The starting design is a 94-residue, largely helical minibinder, and its target is a GLPGLI family protein from Hymenobacteraceae. None of these binders has been made or tested, and all structures and binding effects are computed predictions.

Target sequence: MGEKTENHLLRPWAFYNADEQMFSPNKQNRIEYSELIELAMGSPLAGECYWCDSDNKRHKLSGLYGGPPIWNPEGNMVAIPIWNRTLFKGTIQQLSVIDVIKSEWTQYKRTFRILDLRSFRNKIISGYDSPIYDTTPLHFDLSREEIEKRKKI

Starting binder: GVDKFIERVEKFLEVATKLATDDQYYFALAKIAYLLHEIKENKDTDSEKVDKLKKEAKKQAKRLVKTLKKNNKKAKKFYSGFDDDDDDEIFKLD

Predicted starting complex, target first:
Amino acid sequence: MGEKTENHLLRPWAFYNADEQMFSPNKQNRIEYSELIELAMGSPLAGECYWCDSDNKRHKLSGLYGGPPIWNPEGNMVAIPIWNRTLFKGTIQQLSVIDVIKSEWTQYKRTFRILDLRSFRNKIISGYDSPIYDTTPLHFDLSREEIEKRKKI
Amino acid sequence: GVDKFIERVEKFLEVATKLATDDQYYFALAKIAYLLHEIKENKDTDSEKVDKLKKEAKKQAKRLVKTLKKNNKKAKKFYSGFDDDDDDEIFKLD
Repeated sequence: MGEKTENHLLRPWAFYNADEQMFSPNKQNRIEYSELIELAMGSPLAGECYWCDSDNKRHKLSGLYGGPPIWNPEGNMVAIPIWNRTLFKGTIQQLSVIDVIKSEWTQYKRTFRILDLRSFRNKIISGYDSPIYDTTPLHFDLSREEIEKRKKI
Repeated sequence: GVDKFIERVEKFLEVATKLATDDQYYFALAKIAYLLHEIKENKDTDSEKVDKLKKEAKKQAKRLVKTLKKNNKKAKKFYSGFDDDDDDEIFKLD
């Protein structure tokens, strides 16, 4: 685990399982990480990721994840950055979303360098994509974005 | 003030991206750029957070310069006067 006092300053680079953002609003669900590491010098954290449901069952999510996650206010969905390695773009992030009612995992096609998720309301995820030269606002509407893959957990 | 610090970090990044051309430095530079963005976003609303962000930006800049000085002769010469003990010195080389 990393430093616990600085996570709010360096969000994608410092998040911990005990952080409040890991839990759904009613605390019935949570996201848990293991083996968090930097993939390259100074990179945001990457690790194995689990959804822990209201029955305390741990569901391992396929792939390598960043963070922190962001829950919608209803607590039925959580958005989690996922790391992927591509031939042309190198190491990039995409957005994954878990619907905890349907037990359904979705990965969206659009790619980013460093996702910093700030808000999740009405199926719209807002925040930033933070490349070196120009941190750009993120507006990600789940109803309009192209899905790459979807599966039951 | 904070506006002067922002200007200094911007100049630091301008120089550092020219010296740190190897792809291995990408995320380290991105982390400092992220901190700069956060300082700009909070400069008028949260002075306590800005102070913490400034401290972290100095820390990350020092770590990058230390690594650059080990690996790059140009960087070693450019930052030769920089002392790890002086947190503010990193941003005065503009």

Residues below are the binder's unless marked as the target's. Helix 2 forms most of the interface, lying across a surface made mainly of loops. Near its start, Tyr25 touches target Met41, Tyr26 rests against target Arg113 and Ile132, and Phe27 sits among target Gly42, Ser43, Pro44, Trp83 and Ile114. Farther along, Leu29 and Ala33 meet target Ile132, Tyr34 lies against target Trp13 and its neighbors, and His37 reaches target Tyr128 and Thr135. Helix 3 adds contacts with target Leu9, Leu10 and Met41, while Thr17 in helix 1 touches target Tyr133.

Each variant is built on the best design so far, called the reference, and compared with it.

## Position 60

What happens on changing glutamine 60 to glutamate, in helix 3?

Result: Predicted binding is improved. Neither side chain makes a lasting contact with the target, so the benefit of the added negative charge may be indirect. Elsewhere, Ala28 and Arg63 now lie against target Met41, and His37 gains a hydrogen bond to target Thr135. This variant becomes the reference.

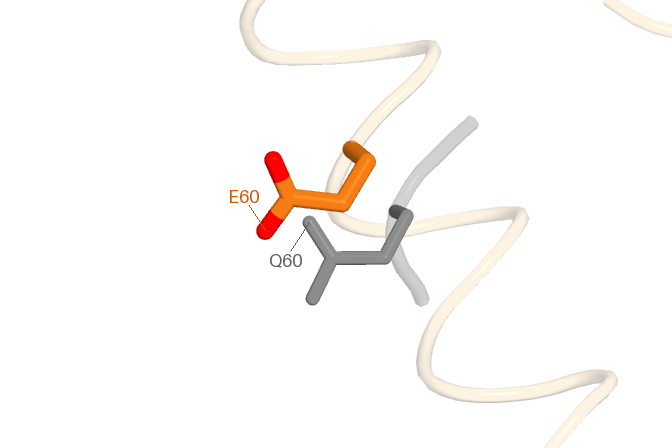
Glutamine 60 to glutamate, with no target residue near enough to draw; close-ups show the old side chain in gray, the new one in orange and target residues in blue. Here and below, any dashes link polar atoms that lie close in one sampled model; the text follows the consensus of the predictions, so the two can differ.

## Glutamate at 26

How does the complex respond to changing tyrosine 26 to glutamate, in helix 2?

Result: The variant is predicted to bind far more weakly. In the reference, the tyrosine lies against target Arg113, Ile114 and Ile132 and hydrogen-bonds to target Ser130. With glutamate, the binder cannot be placed reliably. Despite the nearby arginine, a charged group is probably a poor substitute for a ring beside these isoleucines.

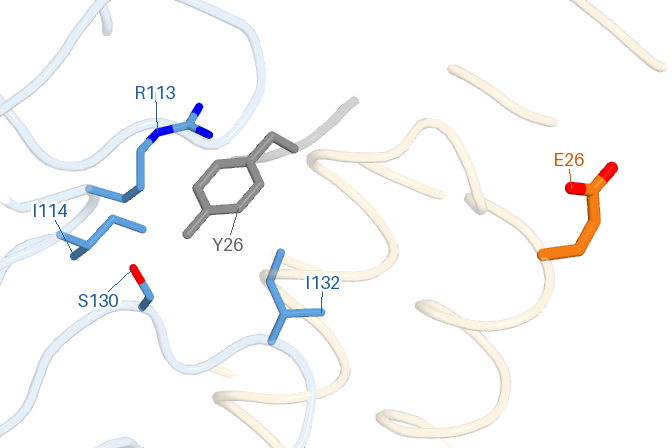
Tyrosine 26 to glutamate, overlaid on the reference pose, with target Arg113, Ile114, Ser130 and Ile132.

## Positions 27 and 34

What follows from changing phenylalanine 27 to histidine together with tyrosine 34 to isoleucine?

Result: The pair is predicted to destabilize the complex severely. Phe27 normally fills the site between the target's Gly42–Pro44 loop, Trp83 and Ile114, while Tyr34 covers target Pro12, Trp13 and Pro131. The variant has no dependable binding position. Histidine is smaller and more polar than phenylalanine, and isoleucine lacks tyrosine's flat face, so either edit or both could be responsible.

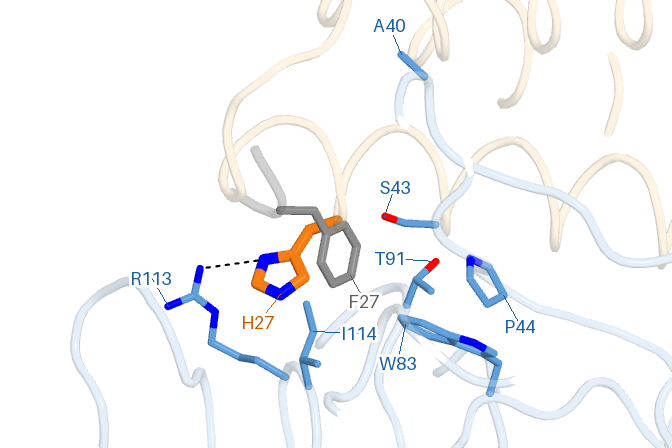
Phenylalanine 27 to histidine, with target residues including Pro44, Trp83 and Ile114.

## Positions 28 and 37

What is the effect of changing alanine 28 to glycine and histidine 37 to leucine, both in helix 2?

Result: Predicted binding is greatly reduced. Ala28 rests on target Met41, whereas glycine only grazes Met41 and Gly42 of that target loop. His37 contacts target Tyr128 and Thr135, hydrogen-bonding to the latter, but leucine finds no stable partner. The salt bridge from binder Glu38 to target Arg118 also disappears. This variant alone cannot divide the loss between the edits.

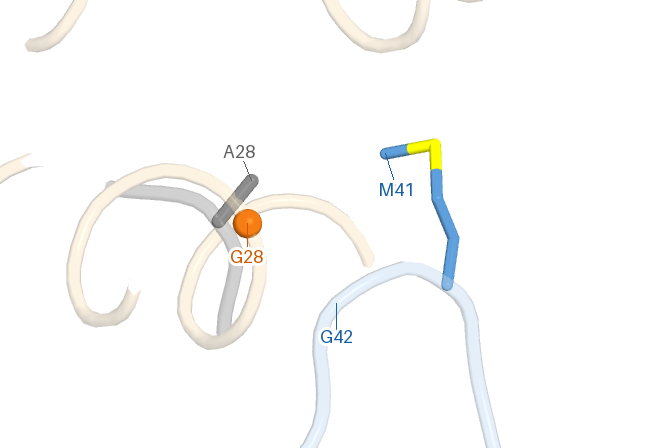
Alanine 28 to glycine in the paired variant, with target Met41 and Gly42.

## Glycine at 28

And what about alanine 28 to glycine by itself?

Result: This edit is predicted to diminish binding, though less than the pair. Without the methyl group, position 28 again only brushes the target loop, and Tyr25 loses its contact with target Met41 too. Glycine's flexibility may also loosen the helix. The milder outcome suggests that leucine at 37 adds a cost of its own in the paired variant.

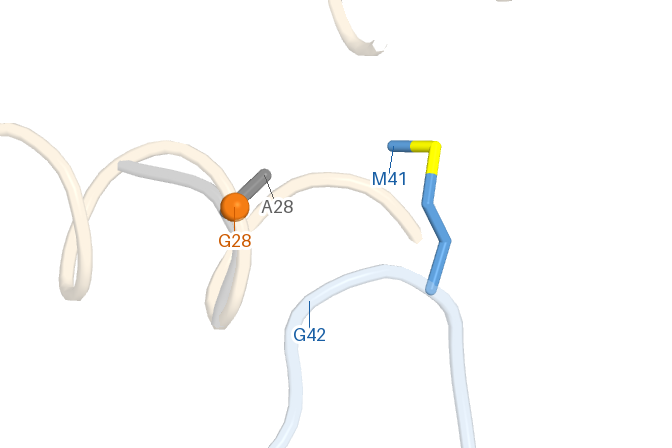
Alanine 28 to glycine alone, with target Met41 and Gly42.

## Methionine at 26

How does the binder fare on changing tyrosine 26 to methionine?

Result: It is predicted to bind more weakly. Methionine still reaches target Arg113 and Ile132, but gives up the contact with target Ile114 and the hydrogen bond to target Ser130. A flexible, nonpolar chain seems to suit this site better than glutamate, while filling it less well than a rigid ring.

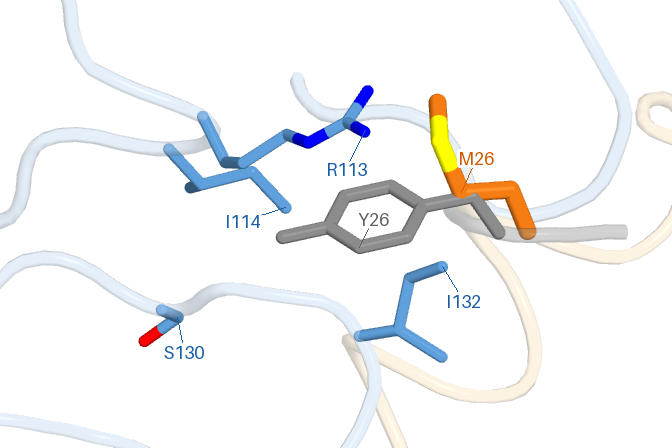
Tyrosine 26 to methionine, with target Arg113, Ile114, Ser130 and Ile132.

## Position 33

What comes of changing alanine 33 to arginine, in the middle of helix 2?

Result: The edit is predicted to destabilize the complex greatly. The alanine sits directly against target Ile132, and with arginine no trustworthy arrangement of the two proteins emerges. The likely reason is that a long, charged side chain cannot fit where the helix runs close to a nonpolar part of the target.

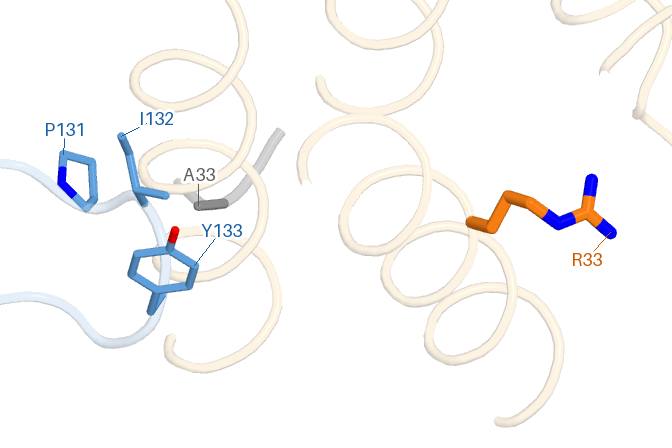
Alanine 33 to arginine, overlaid on the reference pose, with target Pro131, Ile132 and Tyr133.

## Aspartate at 26

What does changing tyrosine 26 to aspartate do?

Result: Predicted binding drops sharply. As with glutamate, the binder's position becomes uncertain, so no new contacts can be described. Aspartate is shorter still and offers little nonpolar surface to target Ile114 and Ile132. Both acidic variants suggest that a possible charge pairing with target Arg113 cannot repay the loss of the ring.

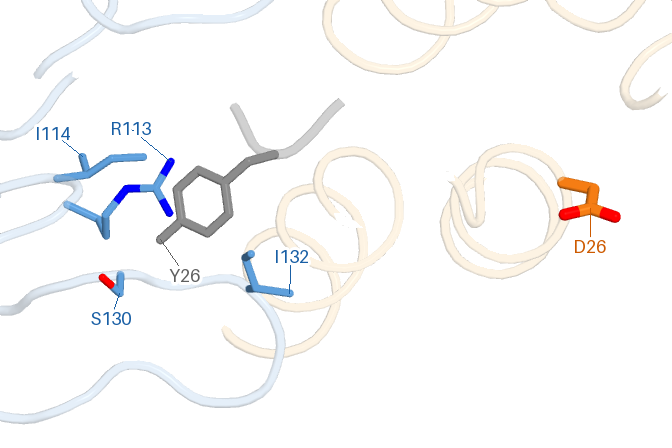
Tyrosine 26 to aspartate, overlaid on the reference pose, with target Arg113, Ile114, Ser130 and Ile132.

## Position 25

How does changing tyrosine 25 to isoleucine affect the complex?

Result: The variant is predicted to bind much more weakly. Both side chains touch target Met41, although Ala28 now loses that contact and His37 loses its hydrogen bond to target Thr135. These changes only partly explain so large a drop. Isoleucine branches close to the backbone and may seat the helix differently from a broad aromatic ring.

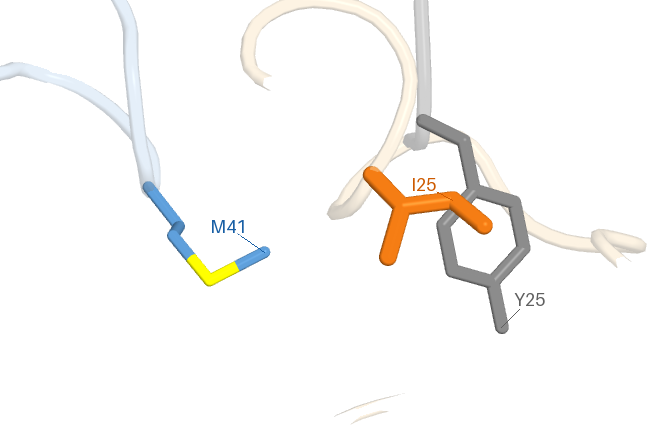
Tyrosine 25 to isoleucine, with target Met41.

## Arginine at 28

What happens on changing alanine 28 to arginine?

Result: Predicted binding is reduced. Arginine keeps the contact with target Met41, but Tyr25 and Arg63 both lose theirs, and Arg63 also loses a salt bridge to target Glu38. The larger side chain may crowd its neighbors. Taken with glycine, this suggests that alanine is about the size this space allows.

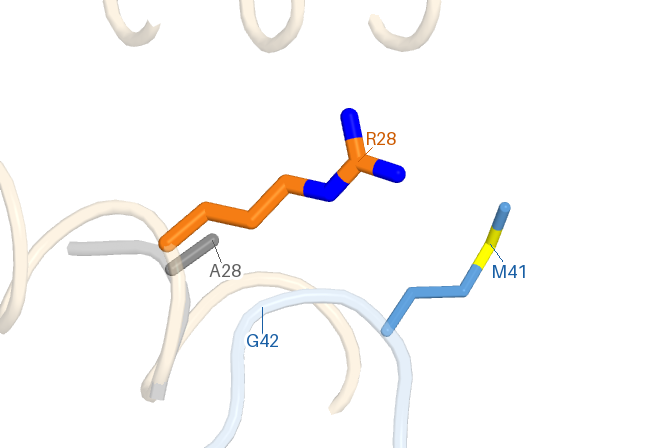
Alanine 28 to arginine, with target Met41 and Gly42.

## Phenylalanine at 26

What is the outcome of changing tyrosine 26 to phenylalanine?

Result: The edit is predicted to boost binding. The ring stays against target Arg113 and Ile114, gives up the hydrogen bond to target Ser130, and trades target Ile132 for Tyr133. The binder shifts, bringing Leu29 and Ala30 onto target Tyr133 and Ala30 onto target Trp13, while some contacts, including Ala33 with target Ile132, are lost. The ring, rather than its hydroxyl, appears to be what this site rewards. This variant is the new reference.

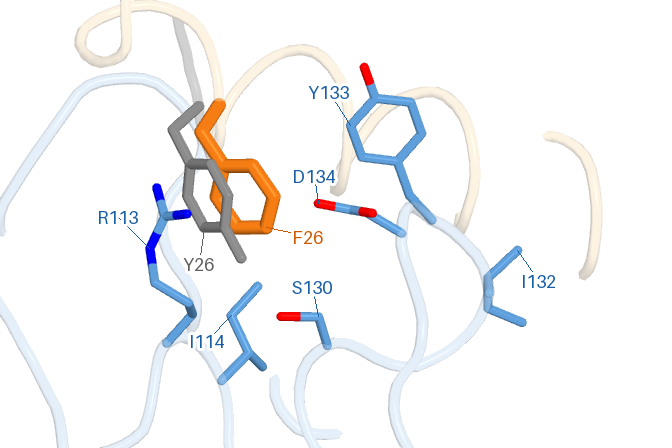
Tyrosine 26 to phenylalanine, with target residues including Arg113, Ile114, Ile132 and Tyr133.

## Positions 23 and 64

What follows from changing aspartate 23 to tyrosine in helix 2 and leucine 64 to tyrosine in helix 3?

Result: Together they are predicted to diminish binding greatly. Asp23 forms a salt bridge with target Arg113, whereas its replacement only skims target Thr91. Position 64 hardly reaches target Met41 with either side chain. The binder moves, and Phe26 loses target Ile114. The broken salt bridge is a plausible cause, but added bulk at 64 may also contribute.

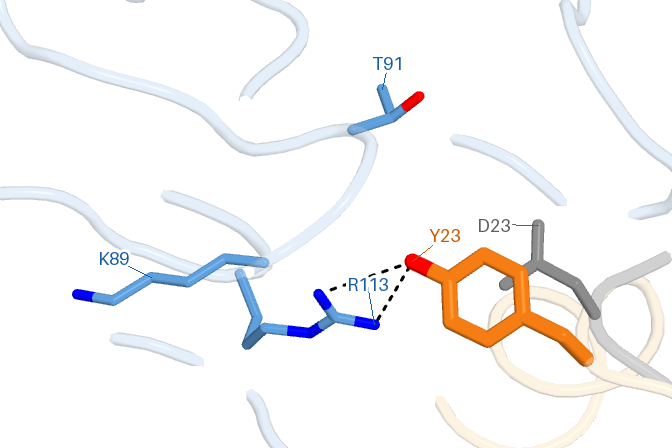
Aspartate 23 to tyrosine, with the old binder overlaid on the new pose, beside target Lys89, Thr91 and Arg113.

## Position 48

How does changing glutamate 48 to lysine, in helix 3, affect the design?

Result: Predicted binding is essentially unchanged. Neither side chain holds a contact with the target, which may be why the charge reversal matters little in this reference. The edit is not carried forward.

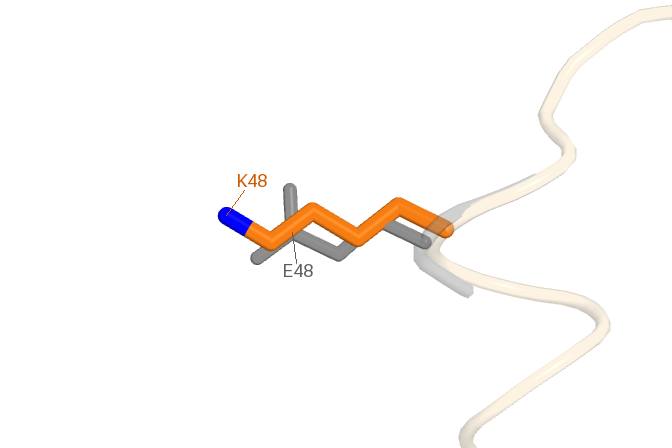
Glutamate 48 to lysine, with no target residue close enough to show.

## Position 72

What does changing asparagine 72 to proline do, in the loop after helix 3?

Result: The variant is predicted to bind far more weakly. Neither residue has a lasting target contact, yet Phe27 loses target Gly42 and binder Glu38 loses a salt bridge to target Arg11. Local contacts do not explain this. Proline restricts the backbone and lacks an amide hydrogen, so it may disturb the binder's own fold.

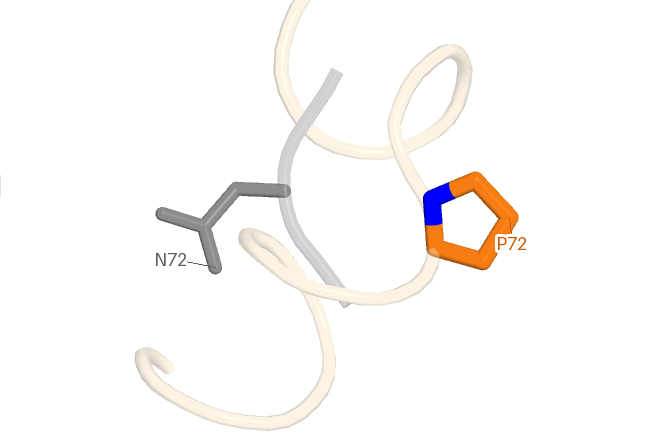
Asparagine 72 to proline, with the old binder overlaid on the new pose and no target residue in range.

## Position 77

What comes of changing lysine 77 to glutamate, in helix 4?

Result: Predicted binding stays about the same. The position makes no consistent contact with the target before or after the edit, and seems to tolerate either charge. The reference keeps its lysine.

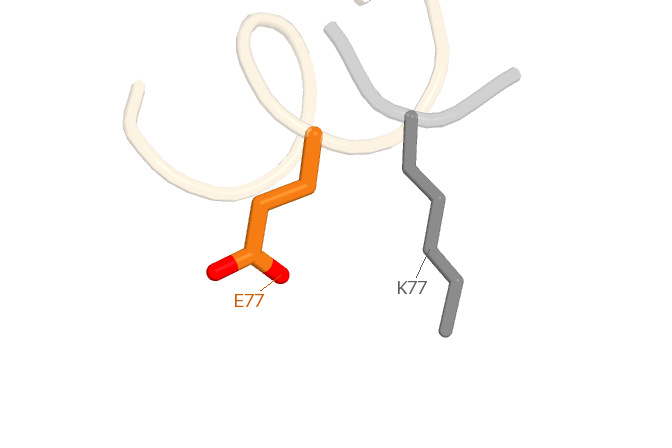
Lysine 77 to glutamate, with no target residue nearby to draw.

## Positions 41 and 49

How does the complex respond to changing glutamate 41 to lysine in helix 2 and lysine 49 to leucine in helix 3?

Result: The pair is predicted to stabilize the complex. Position 41 stays out of regular contact with the target. Lys49 has no stable partner in the reference, but leucine settles against target Asn7. Thr17 also regains target Tyr133, while Ala28 loses a backbone hydrogen bond to target Met41. The leucine may help by extending the interface, though neither edit can be credited alone. Both pass into the new reference.

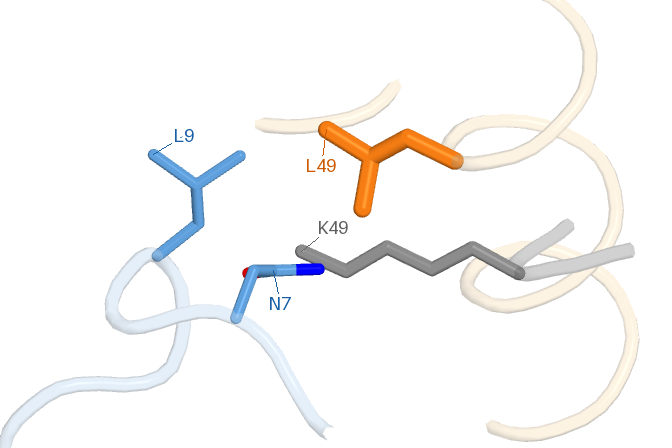
Lysine 49 to leucine, with target Asn7 and Leu9.

## Position 48 beside Leu49

With Lys41 and Leu49 in place, what happens on changing glutamate 48 to lysine?

Result: This time predicted binding is greatly reduced. Position 48 still has no firm target contact, but the binder shifts. Asp23 loses its salt bridge to target Arg113, and Phe26 leaves target Ile114 and Ser130 for Ile132. Why the shift occurs is unclear from the contacts. Another positive charge may be harder to accommodate now that position 41 is lysine.

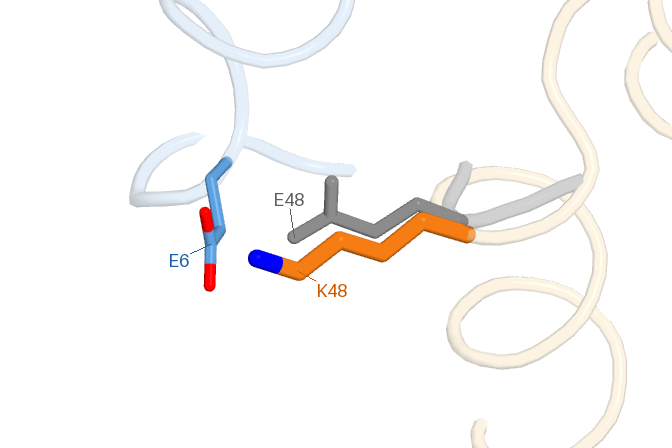
Glutamate 48 to lysine, with the old binder overlaid on the new pose, near target Glu6.

## Position 37

What is the effect of changing histidine 37 to isoleucine?

Result: The edit is predicted to destabilize the complex markedly. In this reference the histidine leans on target Ile132, a contact isoleucine does not keep. Farther along the helix, Leu29 loses target Tyr133 and Ala30 loses target Trp13. Leucine also fails to engage the target here, suggesting that histidine's flat, polar ring fits in a way branched nonpolar chains do not.

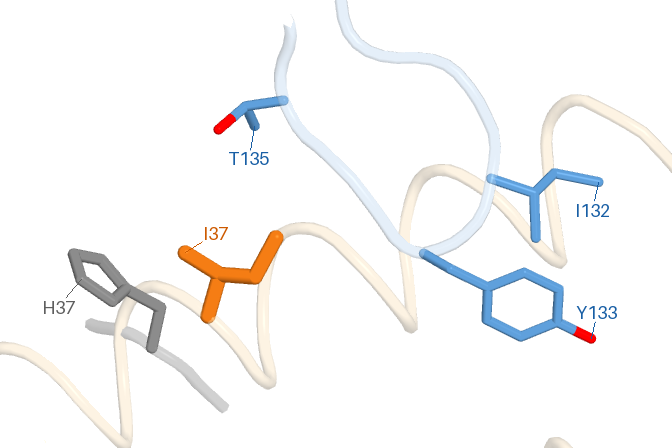
Histidine 37 to isoleucine, with target Ile132, Tyr133 and Thr135.

## The best design and what the target favors

The best design combines glutamine 60 to glutamate, tyrosine 26 to phenylalanine, glutamate 41 to lysine and lysine 49 to leucine. It is predicted to bind far more tightly than the starting design, and its interface is modelled with confidence.

Final binder: GVDKFIERVEKFLEVATKLATDDQYFFALAKIAYLLHEIKKNKDTDSELVDKLKKEAKKEAKRLVKTLKKNNKKAKKFYSGFDDDDDDEIFKLD

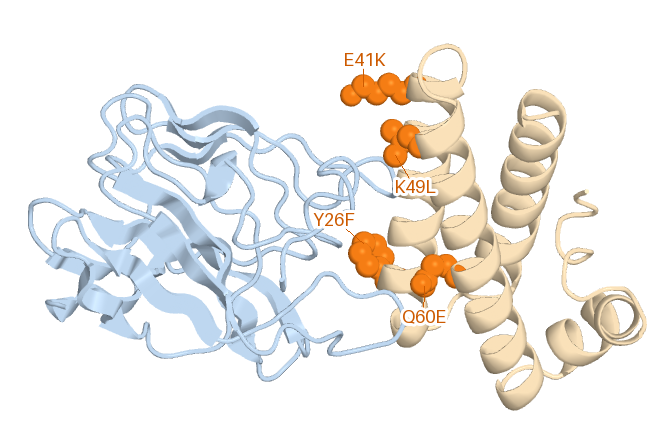
The final complex, with the target in pale blue, the binder in pale orange and side chains that differ from the start as orange spheres.

The predictions favor an interface carried by rings on helix 2. The clearest preference is for phenylalanine at 26, against target Arg113, Ile114, Ser130 and Tyr133. They also favor keeping Tyr25 on target Met41 and His37 on target Ile132. Phe27, beside target Pro44 and Trp83, and Tyr34, on target Trp13 and Pro131, look important as well, although they are only changed together.

Between the rings, alanine is favored at 28 and 33, where the helix approaches target Met41 and Tyr133. Around the edges, the best design has salt bridges from Asp23 to target Arg113 and from Arg63 to target Glu38, and Leu49 reaches target Asn7, with Lys41 introduced alongside it. Glu60 is favored despite lying near the like charge of target Glu38.

The predictions argue against acids or methionine at 26, isoleucine at 25 or 37, glycine or arginine at 28, arginine at 33 and proline at 72. They also disfavor lysine at 48 once Lys41 and Leu49 are present, so an edit that looks harmless in one design needs checking again when its neighbors change.